Side-chain replacements in an antibody Fv against a DjlA domain protein

The target is a co-chaperone DjlA N-terminal domain-containing protein from Oxalobacteraceae.

Target sequence (residues cited without a prefix): MRTYPSNSHKAICRLLALTMIVDGRLAPQELKALHHSGLLRRLEISEDVFDETAGELCQDLLAGATDLDAGDVELDPELIDRLLGEVDSPLLRLLVLQGMLDIVRADKVIDHRERRLLRRATNAWTAVDESSLTGT

Starting Fv (heavy chain H: and light chain L:, each numbered sequentially): VH: EVKLQQSGAELVKPGASVKLSCTASGFTYSLSAFHWVKQRPGQGLEWIGRIAHQPGITKYDPKFQGKATITVDMYSNIAYLRLTSLTSEDTAVYYCGRRDLISRRELWGAGTTVTVSS VL: DIELTQSPSSVPVTLGESVSISCRSSTSFVNRYGRNYLYWFLQRPGQSPQLLIYYASNRQSGVSDRFSGSGSGTDFTLRISRVEAGDFGVYYCLQSYKGLRTFGSGTKLEIK

Here is the predicted structure of the unmutated complex.
């Protein structure tokens, strides 16, 4: 899994792309809405950067697959936490979480893997907020 | 959503070859594996093999080694099953299944009937 | 080579009853992630196979919670609660081992 600079457009796009890929149910129209009128537009992130990042994510997940006979790609919790850690701006975290929620809500059926991804993001980013408030 | 469309019925002579297709429409960013399954009339399901992404990591049931060849065209998102040296034992419905390796969603085509007739 | 034995081969069931279907494998395998690569499929009359359960106990998205899978090692069970008309057909277990997949012989669920 390649490393992106903290709070970069690619770090943000990778989290959104992961949410879409785990969902697997988004229709082409919902994908267009994400590209044209949603979070990407507000952050001035081009569709080309998103598409490139999604392709890179798929390549990295395949390259990291350790069991070629299993057929499925595993998403390790440590990997998810590392990707979440690439976004450390409180404002960007709120925007990314909203984007992830929009993706999940576009599909009326939420599976356990989508729910787990959202829960990890919320827990990780809430814990950082508490540390900031206590002034360590 | 992803949909699977399989090619039409085939009537072929013994000793010939046939190439079946399975077209997936939908996502361009997912990793997938295509599976082929055989079902003879009134019989159970038999797994033939699979191919995972290009350049094509394949696995075959030993029973189908030398009989079946599975390929994929990543640009058109079409999986193929080629069957050679056809006999009456190859008369069956052939199902294509696609599994998304990340989301774990799985879809199956309606099947292609192959009839080998002398 | 894997041998999968399903029992019973056929079971007549009244609507609303519960039923259990058994699958026994000649090979016990759990991967490095603790996964039992055992799957359950339903094939309704004249239809393609439908995946119900993956990794022995995980329901595929969109599958009713009336279906539950259990077991480990070599012995696996599919339970169907409150059987409905759409549940009739042939149930297949499938095991993946070293990249090869083998279907069981099938269990026909039919109306009593």
């Amino acid at each position: 899994m390649r490393t992106y600079p903290s709070n970069s457009h690619k770090a943000i796009c990778r989290l959104l792309a992961l949410t879409m890929i785990v969902d697997g149910r988004l229709a082409p129209q919902e994908l267009k809405a994400l590209h044209h009128s949603g979070l990407l537009r507000r952050l001035e992130i081009s569709e080309d950067v998103f598409d490139e990042t999604a392709g890179e994510l798929c390549q990295d997940l395949l390259a990291g697959a350790t069991d070629l006979d299993a057929g499925d790609v595993e998403l390790d919790p440590e990997l998810i936490d590392r990707l979440l850690g690439e976004v450390d701006s409180p404002l960007l975290r709120l925007l990314v979480l909203q984007g992830m929620l929009d993706i999940v809500r576009a599909d009326k059926v939420i599976d356990h893997r989508e729910r787990r991804l959202l829960r990890r993001a919320t827990n990780a980013w809430t814990a950082v907020d508490e540390s900031s408030l206590t002034g360590t | 959503e992803v949909k699977l469309q399989q090619s039409g019925a085939e009537l072929v002579k013994p000793g010939a070859s046939v190439k079946l297709s399975c077209t997936a429409s939908g996502f361009t960013y997912s990793l997938s594996a295509f599976h082929w399954v055989k079902q003879r009339p009134g019989q159970g399901l038999e797994w033939i093999g699979r191919i995972a992404h290009q350049p094509g990591i394949t696995k075959y049931d030993p029973k189908f080694q030398g009989k079946a060849t599975i390929t994929v065209d990543m640009y058109s998102n079409i999986a193929y099953l080629r069957l050679t040296s056809l006999t009456s034992e190859d008369t069956a419905v052939y199902y294509c299944g696609r599994r998304d390796l990340i989301s774990r969603r799985e879809l199956w085509g309606a099947g292609t009937t192959v009839t080998v007739s002398s | 080579d894997i041998e999968l034995t399903q029992s019973p081969s056929s079971v007549p069931v009244t609507l609303g009853e519960s039923v259990s279907i058994s699958c026994r494998s000649s090979t016990s395998f759990v991967n490095r992630y603790g996964r039992n690569y055992l799957y359950w499929f339903l094939q309704r009359p004249g239809q393609s196979p439908q995946l119900l359960i993956y990794y022995a106990s995980n329901r595929q998205s969109g599958v009713s919670d009336r279906f539950s899978g259990s077991g480990s090692g070599t012995d696996f069970t599919l339970r169907i609660s409150r059987v409905e008309a759409g549940d009739f057909g042939v149930y297949y277990c499938l095991q993946s081992y070293k990249g090869l997949r083998t279907f069981g012989s099938g269990t026909k669920l039919e109306i009593k």

Every structure and every effect on binding described here is a computed prediction, not a measurement.

1. The variant H:F27I/H:S103G replaces H:Phe27, which rests against Gly24, and H:Ser103, which grazes Ile21 through Gly24 and Arg113. It is predicted to weaken binding severely, and the starting Fv remains the working design. No reliable binding arrangement emerges, so neither the lost ring nor the more flexible loop can be singled out.

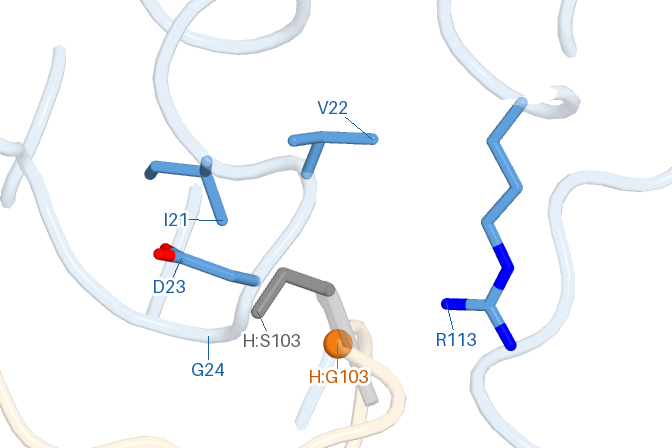
H:S103G near Ile21 through Gly24 and Arg113, with the old side chain gray, the new one orange and target residues blue. Dashes in these pictures mark polar contacts in a single prediction; the text follows the consensus of the predictions, so the two can differ.

2. In H:S103T/L:Y37L, the same serine is replaced along with L:Tyr37, which lies against Ala70. The pair is predicted to strengthen binding and becomes the working design. H:Thr103 packs against Arg113, L:Leu37 meets Asp69, and H:Thr28 gains a backbone hydrogen bond with Leu26. Threonine's extra methyl group may improve the fit, though either replacement could be responsible.

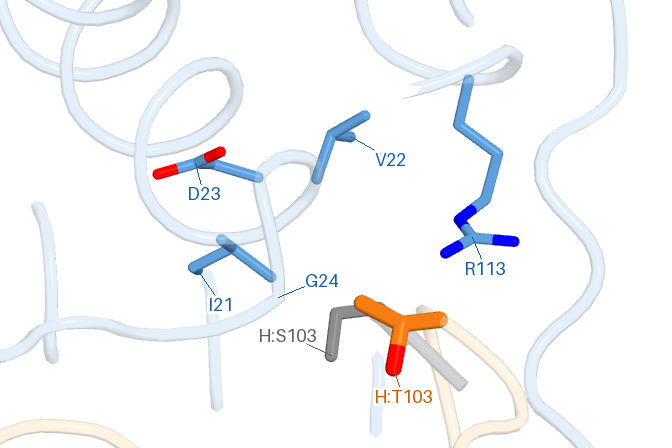
H:S103T beside Val22, Asp23 and Arg113.

3. L:Y33K/L:S96N changes a tyrosine that contacts Ala70 and Glu74 and a serine that only brushes Asp69. This variant outperforms the working design in silico and takes its place. L:Lys33 lies along Asp67 and forms a salt bridge with Glu74, while L:Asn96 hydrogen-bonds to the Asp69 backbone. H:Arg50 and H:Lys59 also gain salt bridges to Asp69. Together, the replacements seem to suit this acidic loop better.

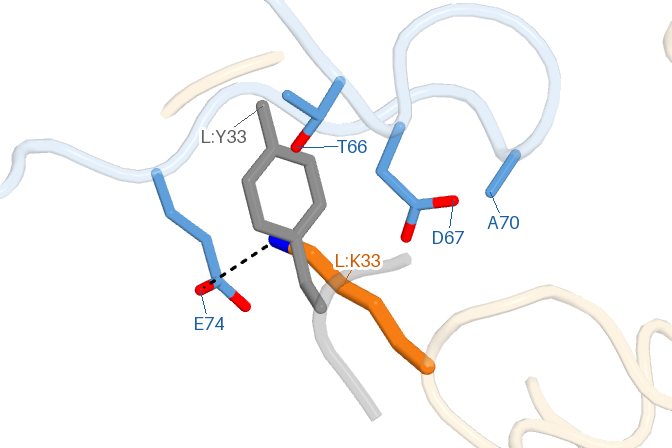
L:Y33K among Thr66, Asp67, Ala70 and Glu74.

4. H:R104K alters an arginine that forms salt bridges with Asp72 and Glu74. By the model, the variant is less likely to bind, and it is set aside. Lysine keeps the Glu74 bridge and hydrogen-bonds to the Val73 backbone, but loses the Asp72 bridge. Arginine's broad guanidinium group is probably better at spanning neighboring carboxylates.

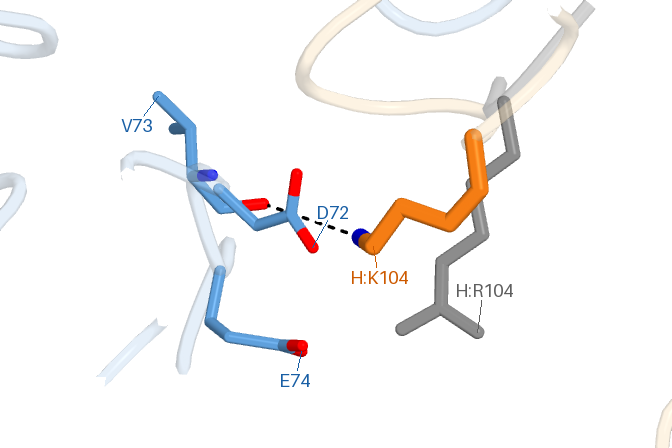
H:R104K with Asp72, Val73 and Glu74.

5. H:Ile102 sits against Ile21, Val73 and Leu75, and L:Lys33 pairs with Glu74. Replacing both, in H:I102F/L:K33H, is predicted to impair binding, so the working design stands. The phenylalanine additionally reaches Val22 and Arg113, but neighboring H:Leu101 loses packing against Gly71 and Val73, and histidine touches Glu74 without a salt bridge. Crowding, the lost charge or both may outweigh the added contact.

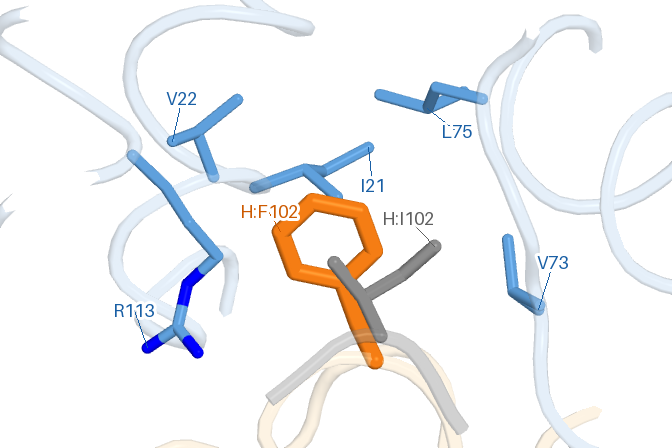
H:I102F among Ile21, Val22, Val73, Leu75 and Arg113.

6. H:R50Q/L:R101Q removes an arginine bridged to Asp69 and another at the fringe of Ala70 and Gly71. The variant underperforms badly in silico and is dropped. H:Gln50 rests on Leu68, L:Gln101 makes no lasting contact, and the Fv shifts, breaking the bridges from H:Lys59 to Asp69 and from H:Arg99 to Asp72. Positive charge in this region plausibly holds the acidic loop in register.

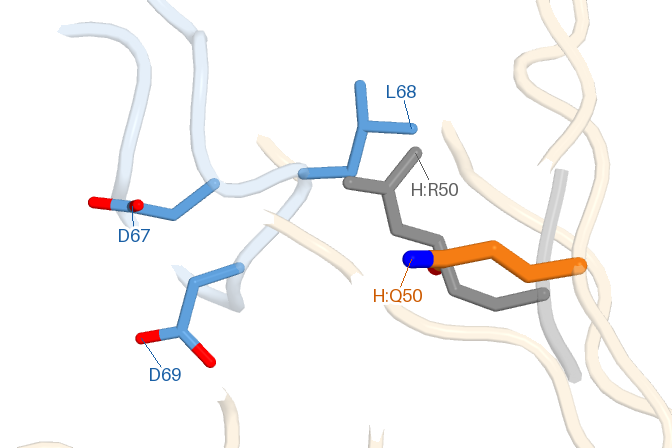
H:R50Q beside Asp67, Leu68 and Asp69.

7. Next comes H:L101F/L:R35K. The leucine covers Gly71 through Val73 and shares a backbone hydrogen bond with Val73; the arginine bridges Asp67 and Glu74. Predicted binding weakens sharply, and neither replacement is kept. The ring extends to Leu62 and Leu68, but the shorter lysine loses the salt bridges, and H:Tyr29 no longer packs against Phe50 and Asp51. Extra bulk or reduced reach could be the cause.

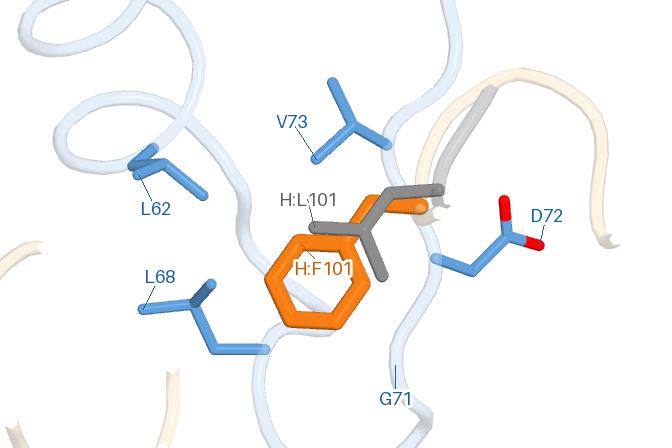
H:L101F with Leu62, Leu68 and Gly71 through Val73.

8. L:N31D puts a negative charge on a residue that hydrogen-bonds to Asp67. The variant is more likely to bind, by the model, and is adopted as the working design. The aspartate gives up that bond and packs against Ala70, while H:Val2 gains contact with Arg25 and H:Ile102 with Val22. These contacts do not clearly explain why an acid helps beside an acidic loop.

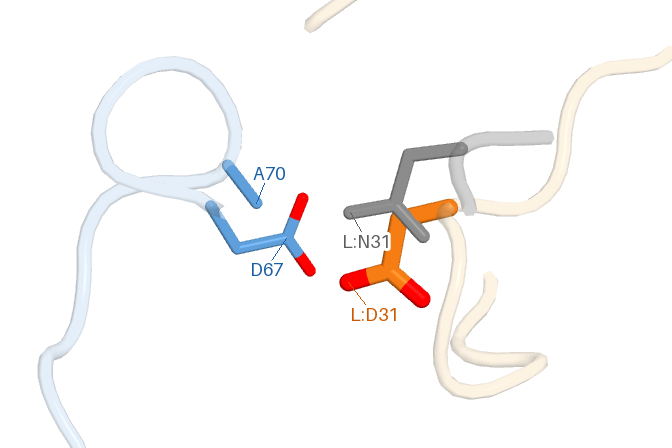
L:N31D near Asp67 and Ala70.

9. L:Y55R replaces a tyrosine that rests on Asp72 and hydrogen-bonds to it. Predicted binding is essentially unchanged, and the tyrosine stays. The arginine only skims Glu74 and forms no salt bridge. The tyrosine's bond therefore seems dispensable, unless the added charge offsets its loss.

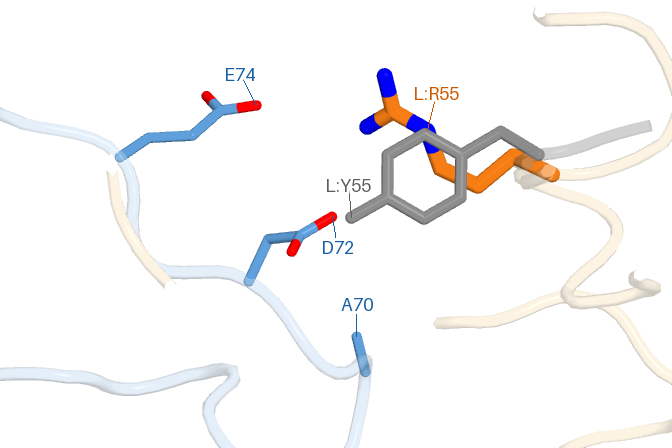
L:Y55R near Ala70, Asp72 and Glu74.

10. H:Tyr29 lies among Met20, Leu31, Phe50, Asp51 and Ala54 and hydrogen-bonds to Asp51. The replacement H:Y29N is predicted to weaken binding and is not carried forward. Asparagine makes only glancing contact with Gly24 and Leu26, and H:Thr28 loses a hydrogen bond to Leu26. A small polar side chain apparently cannot fill this largely hydrophobic site.

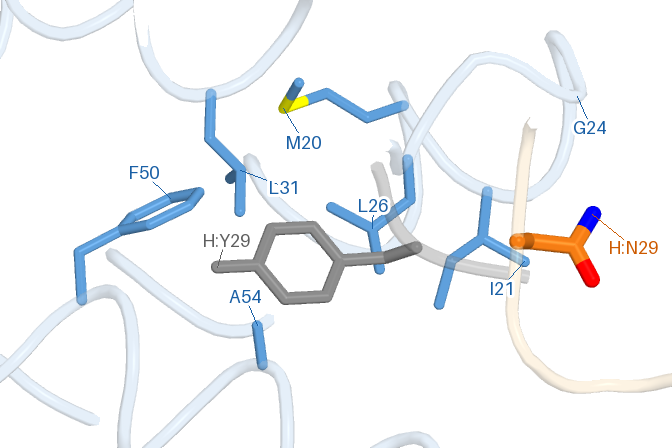
H:Y29N with Met20, Leu26, Leu31, Phe50 and Ala54.

11. H:I57T/L:R32T changes two peripheral residues, the isoleucine near Leu62 and Leu68 and the arginine near Thr66 and Asp67. The combination is predicted to improve binding and becomes the working design. H:Thr57 remains peripheral, while L:Thr32 hydrogen-bonds to Asp67. H:Ala52 now packs against Leu68 and H:His53 against Cys58, suggesting that smaller side chains let the surfaces settle together.

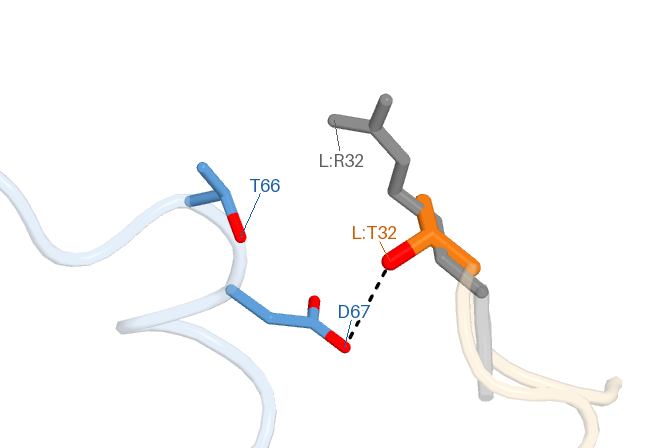
L:R32T beside Thr66 and Asp67.

12. In H:R99K/H:R105K, the first arginine pairs with Asp72; the second pairs with Asp111, lies along Arg25 and hydrogen-bonds to the Asp23 backbone. The variant underperforms in silico and is discarded. The salt bridges survive, and H:Lys99 adds hydrogen bonds to the Ala70 and Gly71 backbone. However, H:Lys105 loses the Asp23 bond and Arg25 packing and sits near the like charges of Arg25 and Arg113, which may explain the decline.

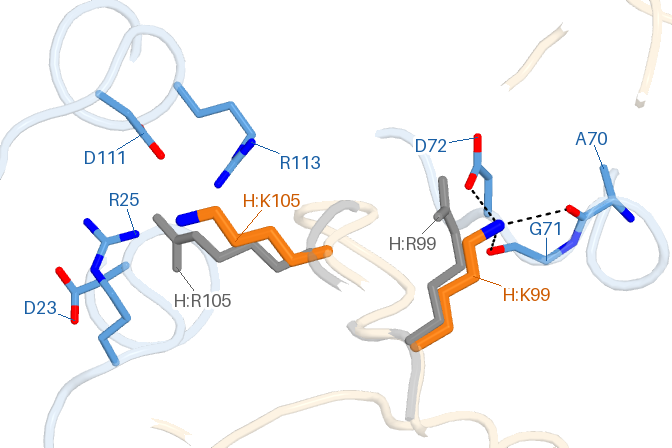
H:R99K/H:R105K with Asp23, Arg25, Asp72, Asp111 and Arg113.

13. H:T28L/L:G99L replaces a threonine that hydrogen-bonds to the Leu26 backbone and touches Pro28 and Leu31, plus a glycine at the edge of Asp69. The model rates it less likely to bind, so the working design is retained. H:Leu28 keeps the packing but not the hydrogen bonds. L:Leu99 makes a backbone hydrogen bond with Asp69, yet H:Arg50 loses its bridge there. Either polar loss could account for the result.

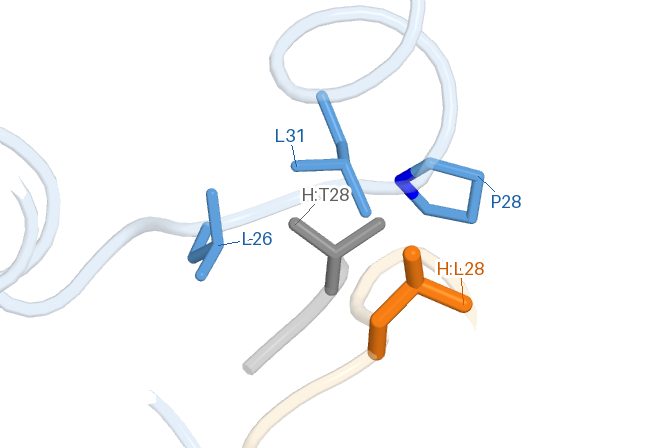
H:T28L near Leu26, Pro28 and Leu31, with the old binder overlaid on the new pose.

14. H:L101R/L:G99A changes the same glycine and the leucine that packs against Asp72 and Val73. It is predicted to impair binding greatly and is rejected. The arginine hydrogen-bonds to the Gly71 backbone and the alanine touches Leu68, but the Fv moves and H:Thr28 loses its backbone pairing with Leu26. Lost hydrophobic packing may be responsible, although both variants that replace L:Gly99 also fare worse.

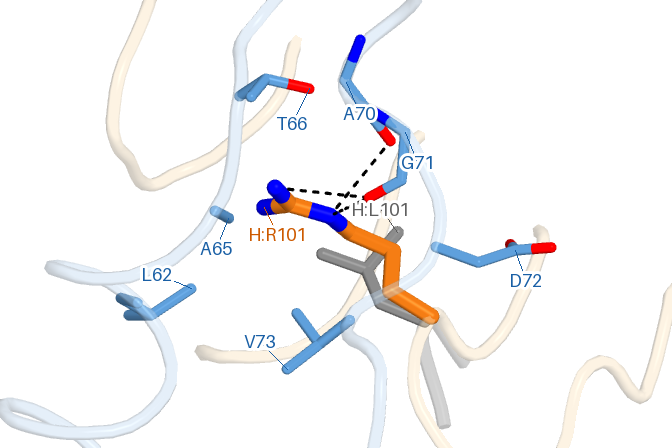
H:L101R with Leu62 and Ala70 through Val73.

15. H:R99Y/L:K33Y replaces the arginine bridged to Asp72 and a lysine that now only grazes Thr66 and Glu74. This variant is much less likely to bind, by the model, and the working design holds. H:Tyr99 hydrogen-bonds to Asp72 and L:Tyr33 rests against Glu74, while H:Thr28 and H:Tyr29 lose contacts. Neutral rings are probably poor substitutes for positive charges facing this loop.

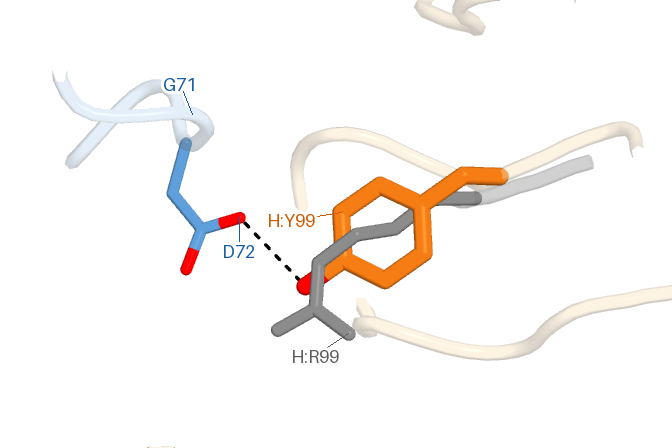
H:R99Y beside Gly71 and Asp72.

16. H:S30Y/L:R35F changes a serine in light contact with Ile21 and Cys58 and the arginine paired with Glu74. It underperforms by a wide margin in silico and is not kept. H:Tyr30 packs against Ile21, Ala54 and Cys58, but H:Thr28 loses contact with Pro28 and Leu31, and H:Tyr29 with Met20. The new tyrosine may displace its neighbors, while L:Phe35, like the earlier lysine, forfeits the Glu74 bridge.

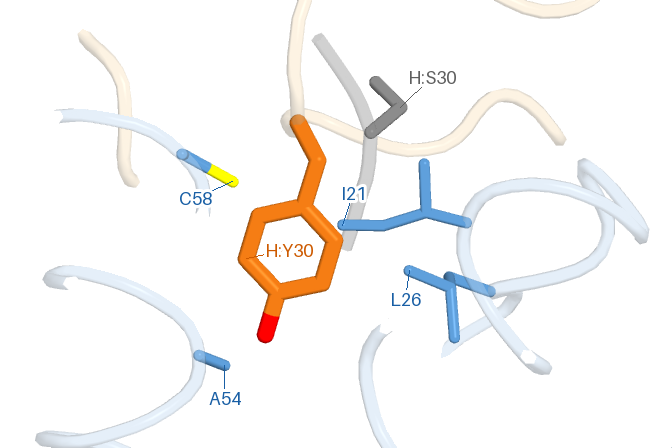
H:S30Y among Ile21, Leu26, Ala54 and Cys58.

The best design is variant 11, which carries H:I57T/H:S103T/L:N31D/L:R32T/L:Y33K/L:Y37L/L:S96N. It far outperforms the starting Fv in silico, with a confidently modelled interface.

Final sequence: VH: EVKLQQSGAELVKPGASVKLSCTASGFTYSLSAFHWVKQRPGQGLEWIGRIAHQPGTTKYDPKFQGKATITVDMYSNIAYLRLTSLTSEDTAVYYCGRRDLITRRELWGAGTTVTVSS VL: DIELTQSPSSVPVTLGESVSISCRSSTSFVDTKGRNLLYWFLQRPGQSPQLLIYYASNRQSGVSDRFSGSGSGTDFTLRISRVEAGDFGVYYCLQNYKGLRTFGSGTKLEIK

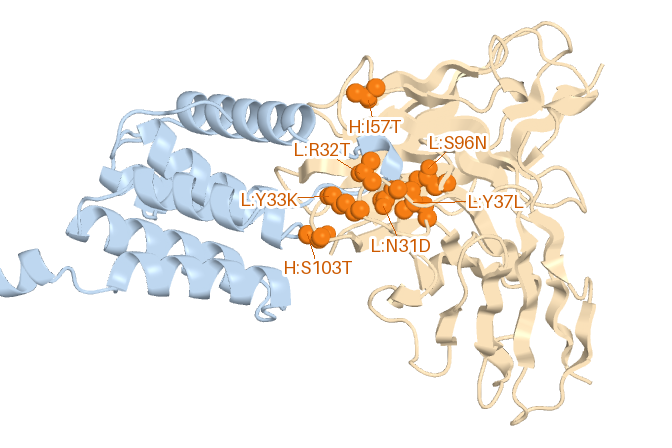
The final complex, with the target pale blue, the binder pale orange and side chains that differ from the start as orange spheres.

Against this target, the predictions favor positive charge placed along the acidic loop: H:Arg50 and H:Lys59 at Asp69, H:Arg99 and H:Arg104 at Asp72, and H:Arg104 and L:Arg35 at Glu74. H:Arg105 adds a bridge to Asp111. Polar L:Thr32 and L:Asn96 supply hydrogen bonds at the loop's edge, where L:Asp31 shows that charge matching is not an absolute rule.

The predictions also favor a large aromatic residue, H:Tyr29, against Met20, Leu31 and Phe50, with H:Thr28 bonded to Leu26 beside it. Medium-sized aliphatic side chains suit H:101 and H:102, around Ile21, Val73 and Leu75, and threonine fits at H:103.

They disfavor shrinking H:Tyr29, exchanging the bridging arginines for lysine or neutral residues, and adding rings at H:30, H:101 or H:102. Only the changes at H:29 and H:104 among these were tested alone, so the rest is more tentative. A replacement that gains contacts locally often comes with losses elsewhere, and is best judged across the whole interface.